Scientist: A phenylalanine on one of the target's strands lies under the binder's first helix, with a tryptophan beside it. The target is a bacterial type II toxin-antitoxin system toxin of the RelE/ParE family.

Its sequence is: MAIYKTRWFNRWAKDQKLNDSSLCNAVAEMAAGLYDADLGGGLFKKRIARSGKGKRAGFRTLVATNKGDSWFFVFGFPKNERSNIDQDEKEALKKLSSELLSLTAEALETAKLKDELIEVICNEEEKVSNS

The starting minibinder is: MTELEFKISLYKAFEGDLRILAYAAEVEGGEAEKAREELKRIFESLLEKAEEKLREEEKEEEEKQ

The two are predicted to dock like this:
Amino acid sequence: MAIYKTRWFNRWAKDQKLNDSSLCNAVAEMAAGLYDADLGGGLFKKRIARSGKGKRAGFRTLVATNKGDSWFFVFGFPKNERSNIDQDEKEALKKLSSELLSLTAEALETAKLKDELIEVICNEEEKVSNS
Amino acid sequence: MTELEFKISLYKAFEGDLRILAYAAEVEGGEAEKAREELKRIFESLLEKAEEKLREEEKEEEEKQ
Repeated sequence: MAIYKTRWFNRWAKDQKLNDSSLCNAVAEMAAGLYDADLGGGLFKKRIARSGKGKRAGFRTLVATNKGDSWFFVFGFPKNERSNIDQDEKEALKKLSSELLSLTAEALETAKLKDELIEVICNEEEKVSNS
Repeated sequence: MTELEFKISLYKAFEGDLRILAYAAEVEGGEAEKAREELKRIFESLLEKAEEKLREEEKEEEEKQ
């Protein structure tokens, strides 16, 4: 299983203090069928909770996935009524998702070497008290 | 954050994704290249629409004072 952040998402996540552990949990939830919307083309909207206190104080992310061995975090934004994705934008994102999910291992390694994709390593030793 | 600011952020994220596909075209060839060009045209159209809307909003603000 390979989980990636785009360069843009990686920068945004750092600014929002959204760590890789939270992304790993989101992938586990999505693999179990827990996501907010299926946008088509392998593109999903997934909310990631910021704290245990506020249900709606989290972030919304766009994830391209085949729900198996490939996961791409491509965009993220806070909850905001003005943060809507239009149909044209959705169609463009769906095409992007399809192309990302079709990348060969060689293309993925190239993107990693160019710092356009950053792999998320989900440790099997999940820690409850660290973070 | 305004709707326009959100769209600009989205389109800036697209630029990174287009670079990924460009690198893929170098190693995979044909179909990746065609997909990249199609996405590039879509991205440019979306950005142009957003920039046009921004110019219209700026002119309206100037007229209102």

How does it sit?

Colleague: The binder's first helix runs from the target's F75 and W8, past L93 and L96, to L100 and E116. Its second helix lies along the target's D88 to E99. All structures and effects here are predictions from a model, plausible but never checked by measurement.

Scientist: Taking that binder as the parent, what does I20->G/L21->N do?

Colleague: Predicted binding is much weaker. In the parent, I20 rests against the target's L100, E116 and L117, and L21 against E99. The variant has no reliable placement. Glycine removes a hydrophobic side chain, and both new residues are poor helix formers, so packing and helix may suffer together.

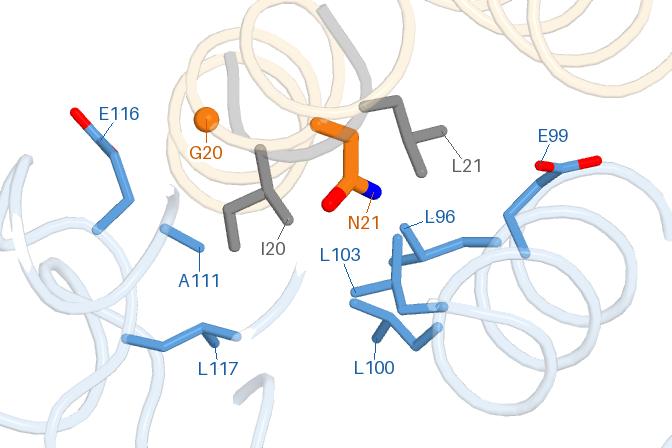
I20->G/L21->N near the target's L100, L117 and E99, with old side chains gray, new ones orange and target residues blue. In every panel, a dashed line is a polar contact in that particular model; the description keeps to bonds found in a majority of the models.

Scientist: And F6->S/I20->R?

Colleague: Computed binding goes down sharply, and the model cannot settle on a complex. The binder's F6 covers the target's F75, F77, S83 and I85, which serine is too small to do. Arginine brings charge to the leucines around position 20. Either could be responsible.

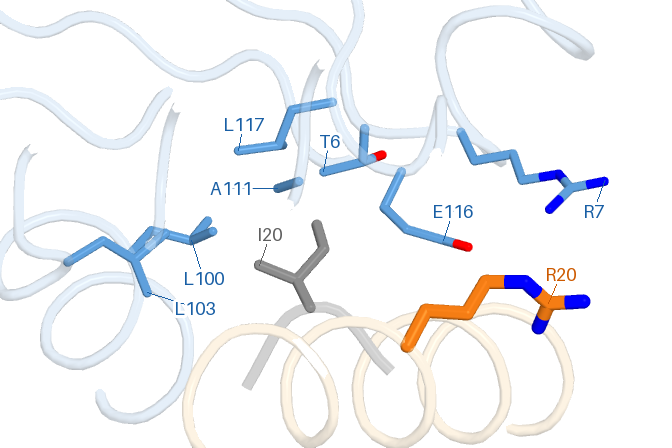
I20->R beside the target's L100, E116 and L117.

Scientist: What about G16->E/I42->M?

Colleague: Predicted affinity is higher, and this becomes the parent. G16 only grazed the target's E116, whereas E16 lies against W8 and forms a salt bridge with R11. Glutamate also suits a helix better than glycine. In the second helix, M42 touches the target's E91 and A92, where isoleucine touched A92 and K95. The salt bridge is an appealing explanation, but the swaps came together.

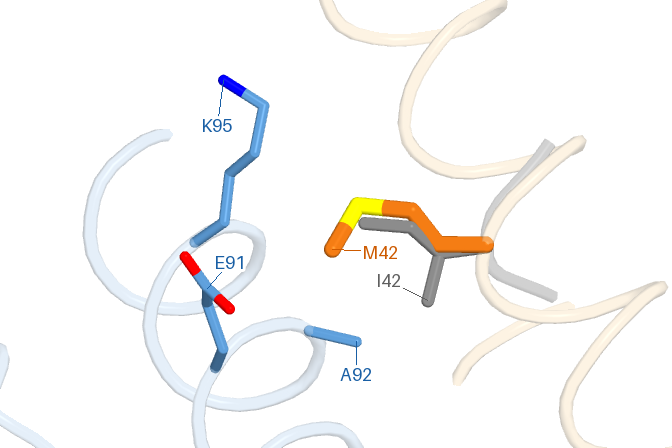
I42->M beside the target's E91, A92 and K95.

Scientist: How does S9->T/D17->S compare?

Colleague: It is predicted to be neutral, so the parent stays. T9 makes firmer contact with the target's W8 and F75 than serine did, while S17 mostly loses aspartate's contact with T6 and L96. The changes may cancel, or both may be minor.

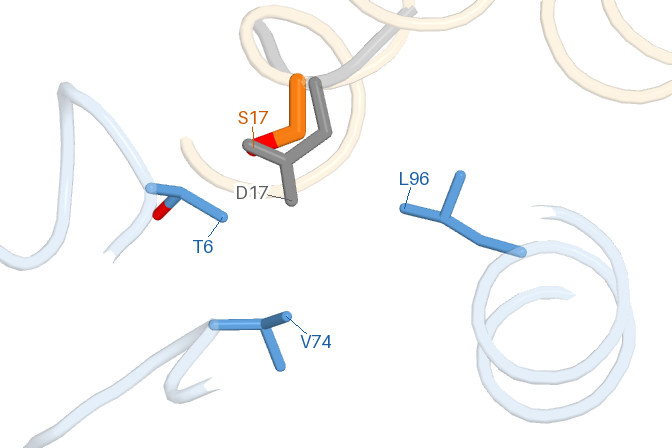
D17->S near the target's T6 and L96.

Scientist: And S9->A/R19->N?

Colleague: Computed binding is about unchanged, and neither swap is kept. A9 settles against the target's F75. N19 still touches E116, giving up arginine's salt bridge there but also its closeness to the target's positive R7. Losing an attraction along with a repulsion could come out even.

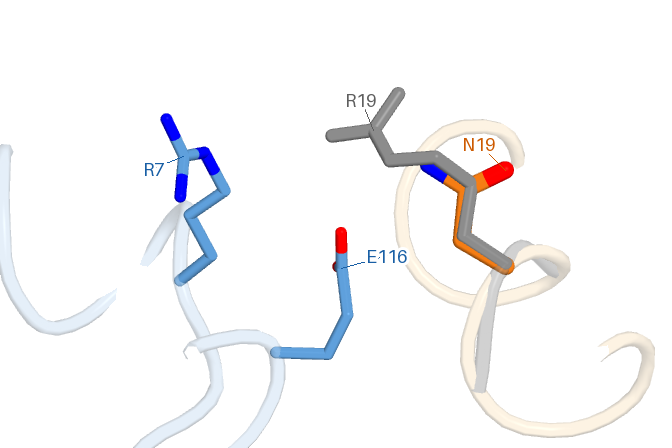
R19->N near the target's R7 and E116.

Scientist: What happens with F14->Y/R19->Q?

Colleague: Predicted affinity is much the same, leaving the parent in place. Y14 keeps the target's V74, L93 and L96 but loses L62 and F75, so an aromatic ring still covers part of that hydrophobic patch. Q19 touches E116 without a salt bridge, again suggesting that arginine is dispensable.

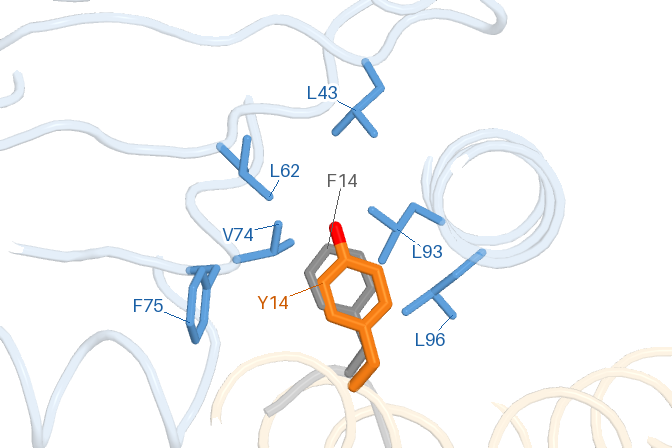
F14->Y among the target's L62, V74, F75, L93 and L96.

Scientist: Then L21->V/V27->A?

Colleague: That is computed to be unfavorable. V21 still meets the target's E99, but A27 only brushes T104 and E106, where valine rested on E106. The binder's neighboring E28 also loses its hydrogen bond to the T104 backbone and its contact with A107. Smaller side chains may loosen this end of the helix.

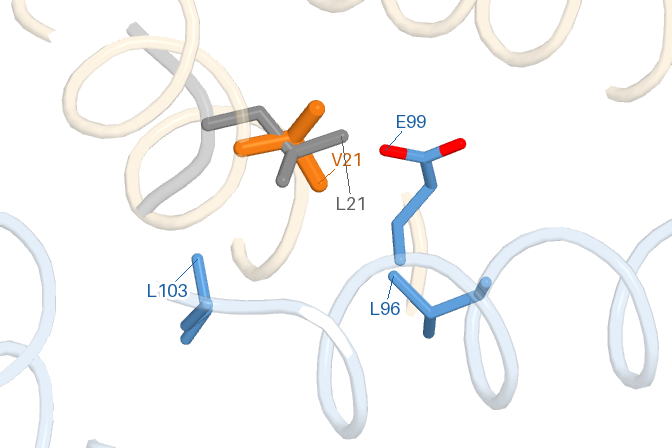
L21->V near the target's L96, E99 and L103.

Scientist: What does L10->P/I20->Q give?

Colleague: Much weaker predicted binding, with no trustworthy arrangement of the chains. L10 sits on the target's F75 and L93, and proline there probably disrupts the helix. Glutamine also puts a polar group where I20 meets L100 and L117.

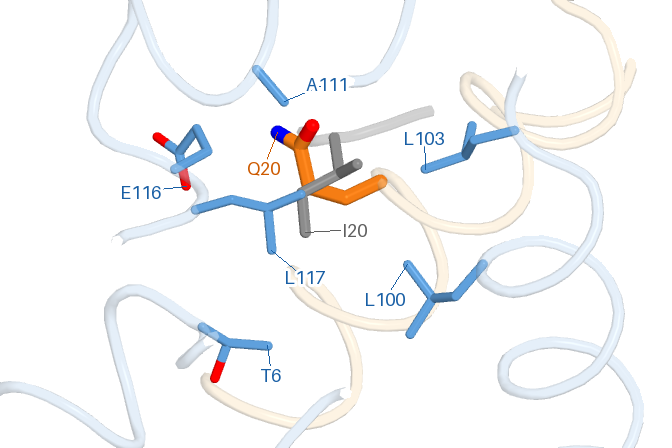
I20->Q near the target's L100, E116 and L117, with the variant laid onto the parent's pose.

Scientist: How about K7->N/L10->D/A13->F/Y23->Q?

Colleague: It is predicted to be strongly deleterious. The complex is too uncertain to read, so I can only reason from the parent. K7 forms salt bridges with the target's D86 and E89, which asparagine cannot. D10 would put charge against F75 and L93, F13 might crowd W8 and F75, and Q23 removes a ring from T110, K114 and E116.

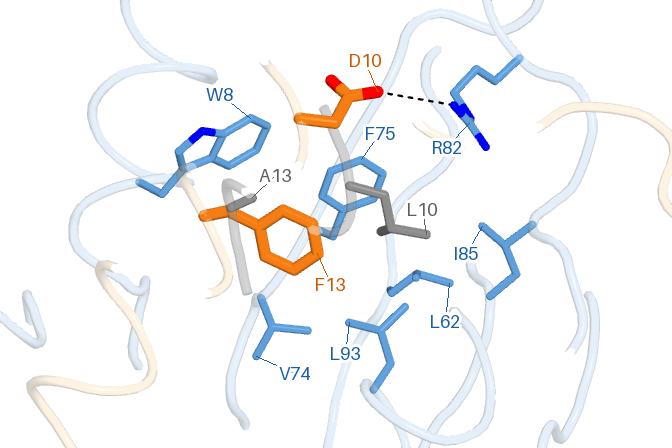
A13->F and L10->D near the target's W8, F75 and L93.

Scientist: And F14->L/L39->E?

Colleague: Computed binding goes down. L14 touches the target's A92 and L96 but no longer reaches L62, V74, F75 or L93. Position 39 gives up A92, K95 and L96 and places its new negative charge beside the target's E99. Reduced hydrophobic coverage and repulsion are both plausible costs.

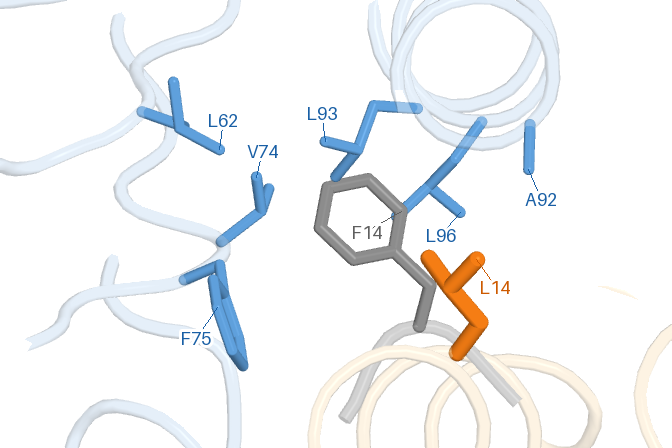
F14->L among the target's V74, F75, A92, L93 and L96.

Scientist: What comes of R19->N/L39->V/L46->F/E51->R?

Colleague: Predicted binding is much stronger, making this the new parent. F46 spreads over the target's D88, E89 and A92, where leucine met only E89. V39 touches K95 and E99, leaving A92 and L96. N19 hydrogen bonds to E116 and removes the like charge near R7. Position 51 has no lasting target contact before or after. The broader aromatic contact may help, but no variant isolates it, and R19->N was earlier part of a neutral pair.

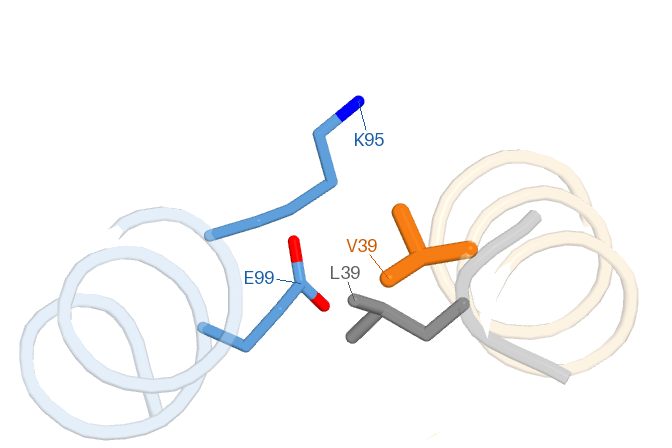
L39->V beside the target's K95 and E99, with the old binder laid onto the new pose.

Scientist: And E3->V/L21->I?

Colleague: This is predicted to be beneficial, and both swaps carry forward. Position 3 still only skims the target's R82, and I21 touches E99 as leucine did. The binder's F43 gains contact with E99. Removing a negative charge near the target's acidic D86 might help, but the contacts don't really explain the gain.

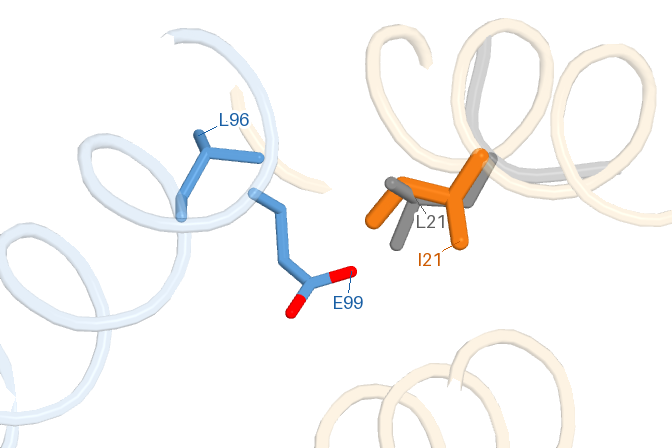
L21->I near the target's L96 and E99.

Scientist: What is the effect of L10->F/D17->S?

Colleague: Predicted affinity is far lower. F10 keeps the target's F75, E89 and L93 and adds I85, while S17 keeps L96 but loses T6. Since D17->S was tolerated in an earlier pair, I suspect the ring fits poorly despite touching more of the target.

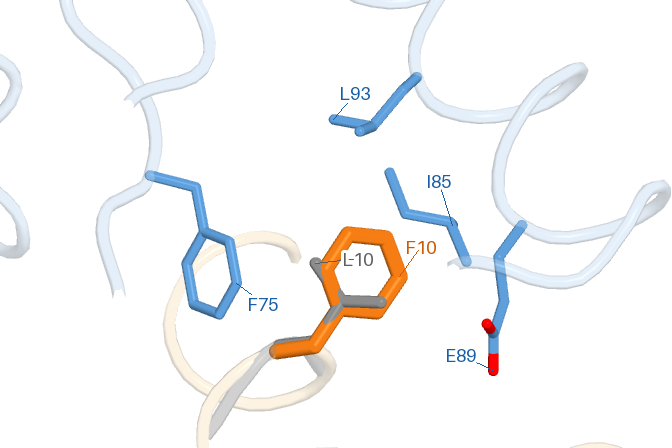
L10->F among the target's F75, I85, E89 and L93.

Scientist: And F6->Y/L10->A/V39->I/K53->Y?

Colleague: Computed binding goes down a long way. Y6 holds the target's F75 and F77 but loses S83, N84 and I85. A10 retains F75 but falls short of E89 and L93. I39 adds L96, and position 53 loses a faint contact with D86. The thinner packing around F75 is a likely cause, though the swaps can't be separated.

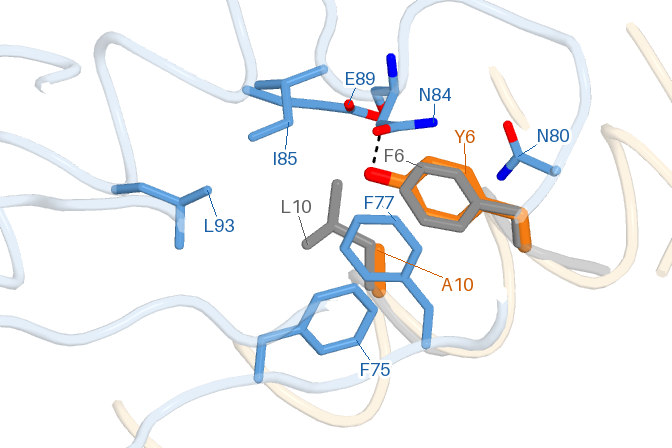
F6->Y and L10->A near the target's F75, F77, I85 and L93.

Scientist: What about V3->E/L10->F?

Colleague: It is computed to be very unfavorable. E3 puts a negative charge near the target's D86. F10 adds A92 to leucine's contacts, but the binder's Y11 loses its hydrogen bond to E89, and K7 no longer lies against that residue. Both variants with F10 fare badly, which suggests that its bulk disturbs the fit.

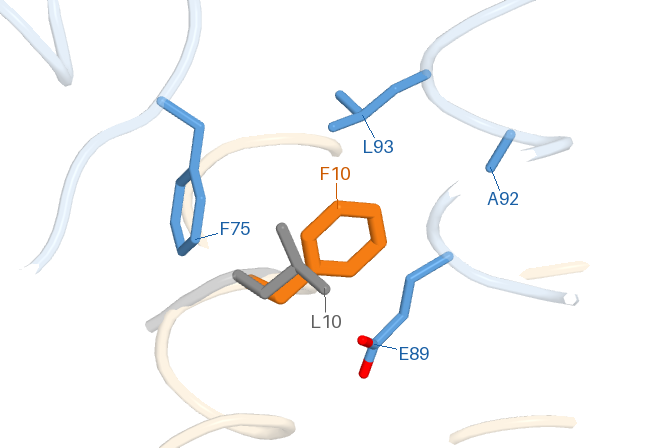
L10->F among the target's F75, E89, A92 and L93.

Scientist: How does E16->Q/V27->G fare?

Colleague: Predicted binding is far weaker. Q16 stays on the target's W8 and hydrogen bonds to its backbone, but loses the R11 salt bridge. G27 gives up E106, A107 and T110, and the binder's E28 loses its backbone hydrogen bond to T104. That bond also vanished in the A27 variant, so valine may help seat this end.

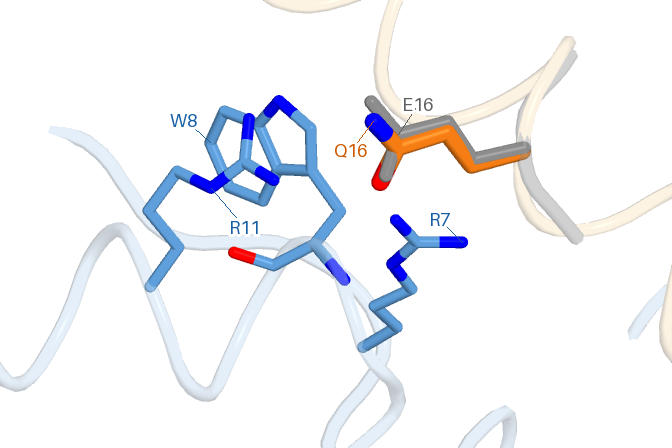
E16->Q near the target's W8 and R11.

Scientist: And Y23->T/G30->L?

Colleague: That is predicted to be highly deleterious. Tyrosine lies across the target's T110, K114 and E116. Threonine keeps T110 and hydrogen bonds to the other two, but covers less, and the binder's N19 loses its bond to E116. Position 30 stays clear of the target, though leucine may strain a loop that suits glycine.

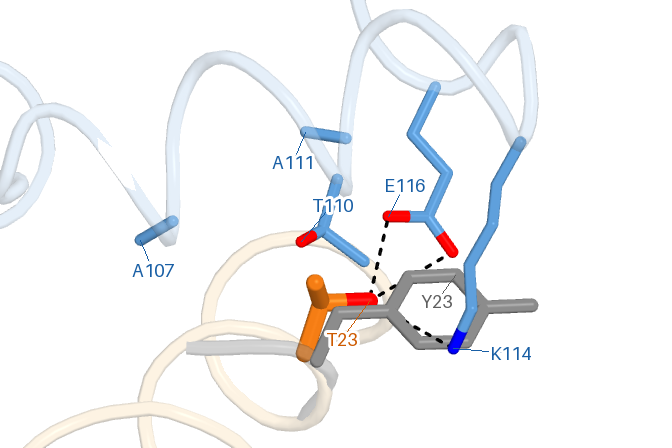
Y23->T beside the target's T110, K114 and E116.

Scientist: What does F6->Y/L10->V/E16->D/I20->V do?

Colleague: Computed binding goes down steeply. Y6 loses the target's F77, N84 and I85, and V10 loses E89 and L93. D16 still touches W8 but makes no salt bridge with R11, and V20 no longer reaches L103. These swaps are chemically conservative, yet each sheds contacts, so length and shape seem to matter.

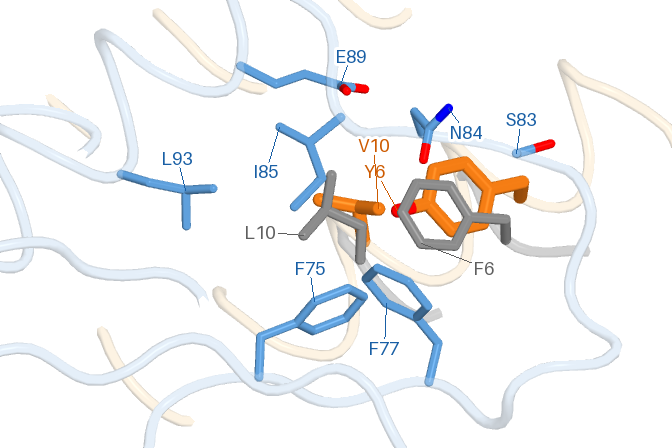
F6->Y and L10->V near the target's F75, F77, I85 and L93.

Scientist: Which design comes out best overall?

Colleague: The one carrying E3->V/G16->E/R19->N/L21->I/L39->V/I42->M/L46->F/E51->R. Its predicted binding is much stronger than the starting binder's, and its interface is modelled with confidence.

Its sequence is: MTVLEFKISLYKAFEEDLNIIAYAAEVEGGEAEKAREEVKRMFESFLEKAREKLREEEKEEEEKQ

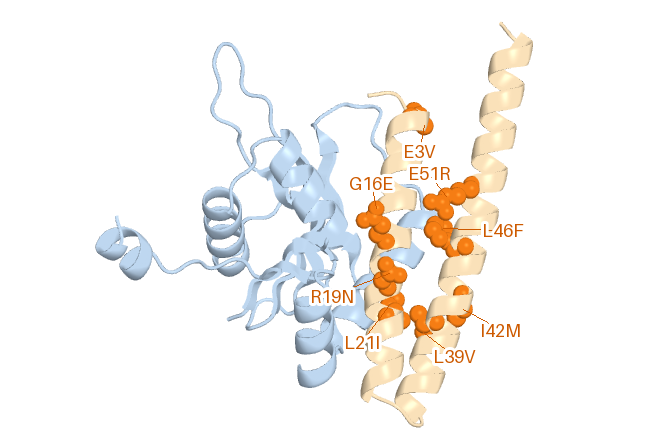
The final complex, with the target pale blue, the binder pale orange and side chains that differ from the start as orange spheres.

Scientist: So what does this target want from a binder?

Colleague: The predictions favor a closely fitted hydrophobic face on the first helix: F6 over the target's F75 and F77, L10 between F75 and L93, an aromatic residue at 14 against L93 and L96, and I20 on L100 and L117. Farther along, they favor keeping Y23 across the target's T110 and K114, and V27 by A107.

Around that face, the favored polar pairings are the binder's K7 with D86 and E89, Y11 with E89, E16 with R11, and E28 with T104. Positions 9 and 19 seem more tolerant. On the second helix, the best design sets V39 and F43 against the target's K95 and E99, R36 against E99 and S102, and F46 over D88, E89 and A92.

The predictions disfavor enlarging or shrinking L10, shortening I20 or making it polar, trimming V27, putting proline or glycine in the contact helix, and placing acidic residues beside the target's D86 or E99. Every variant combined swaps, so each single-position preference remains an inference.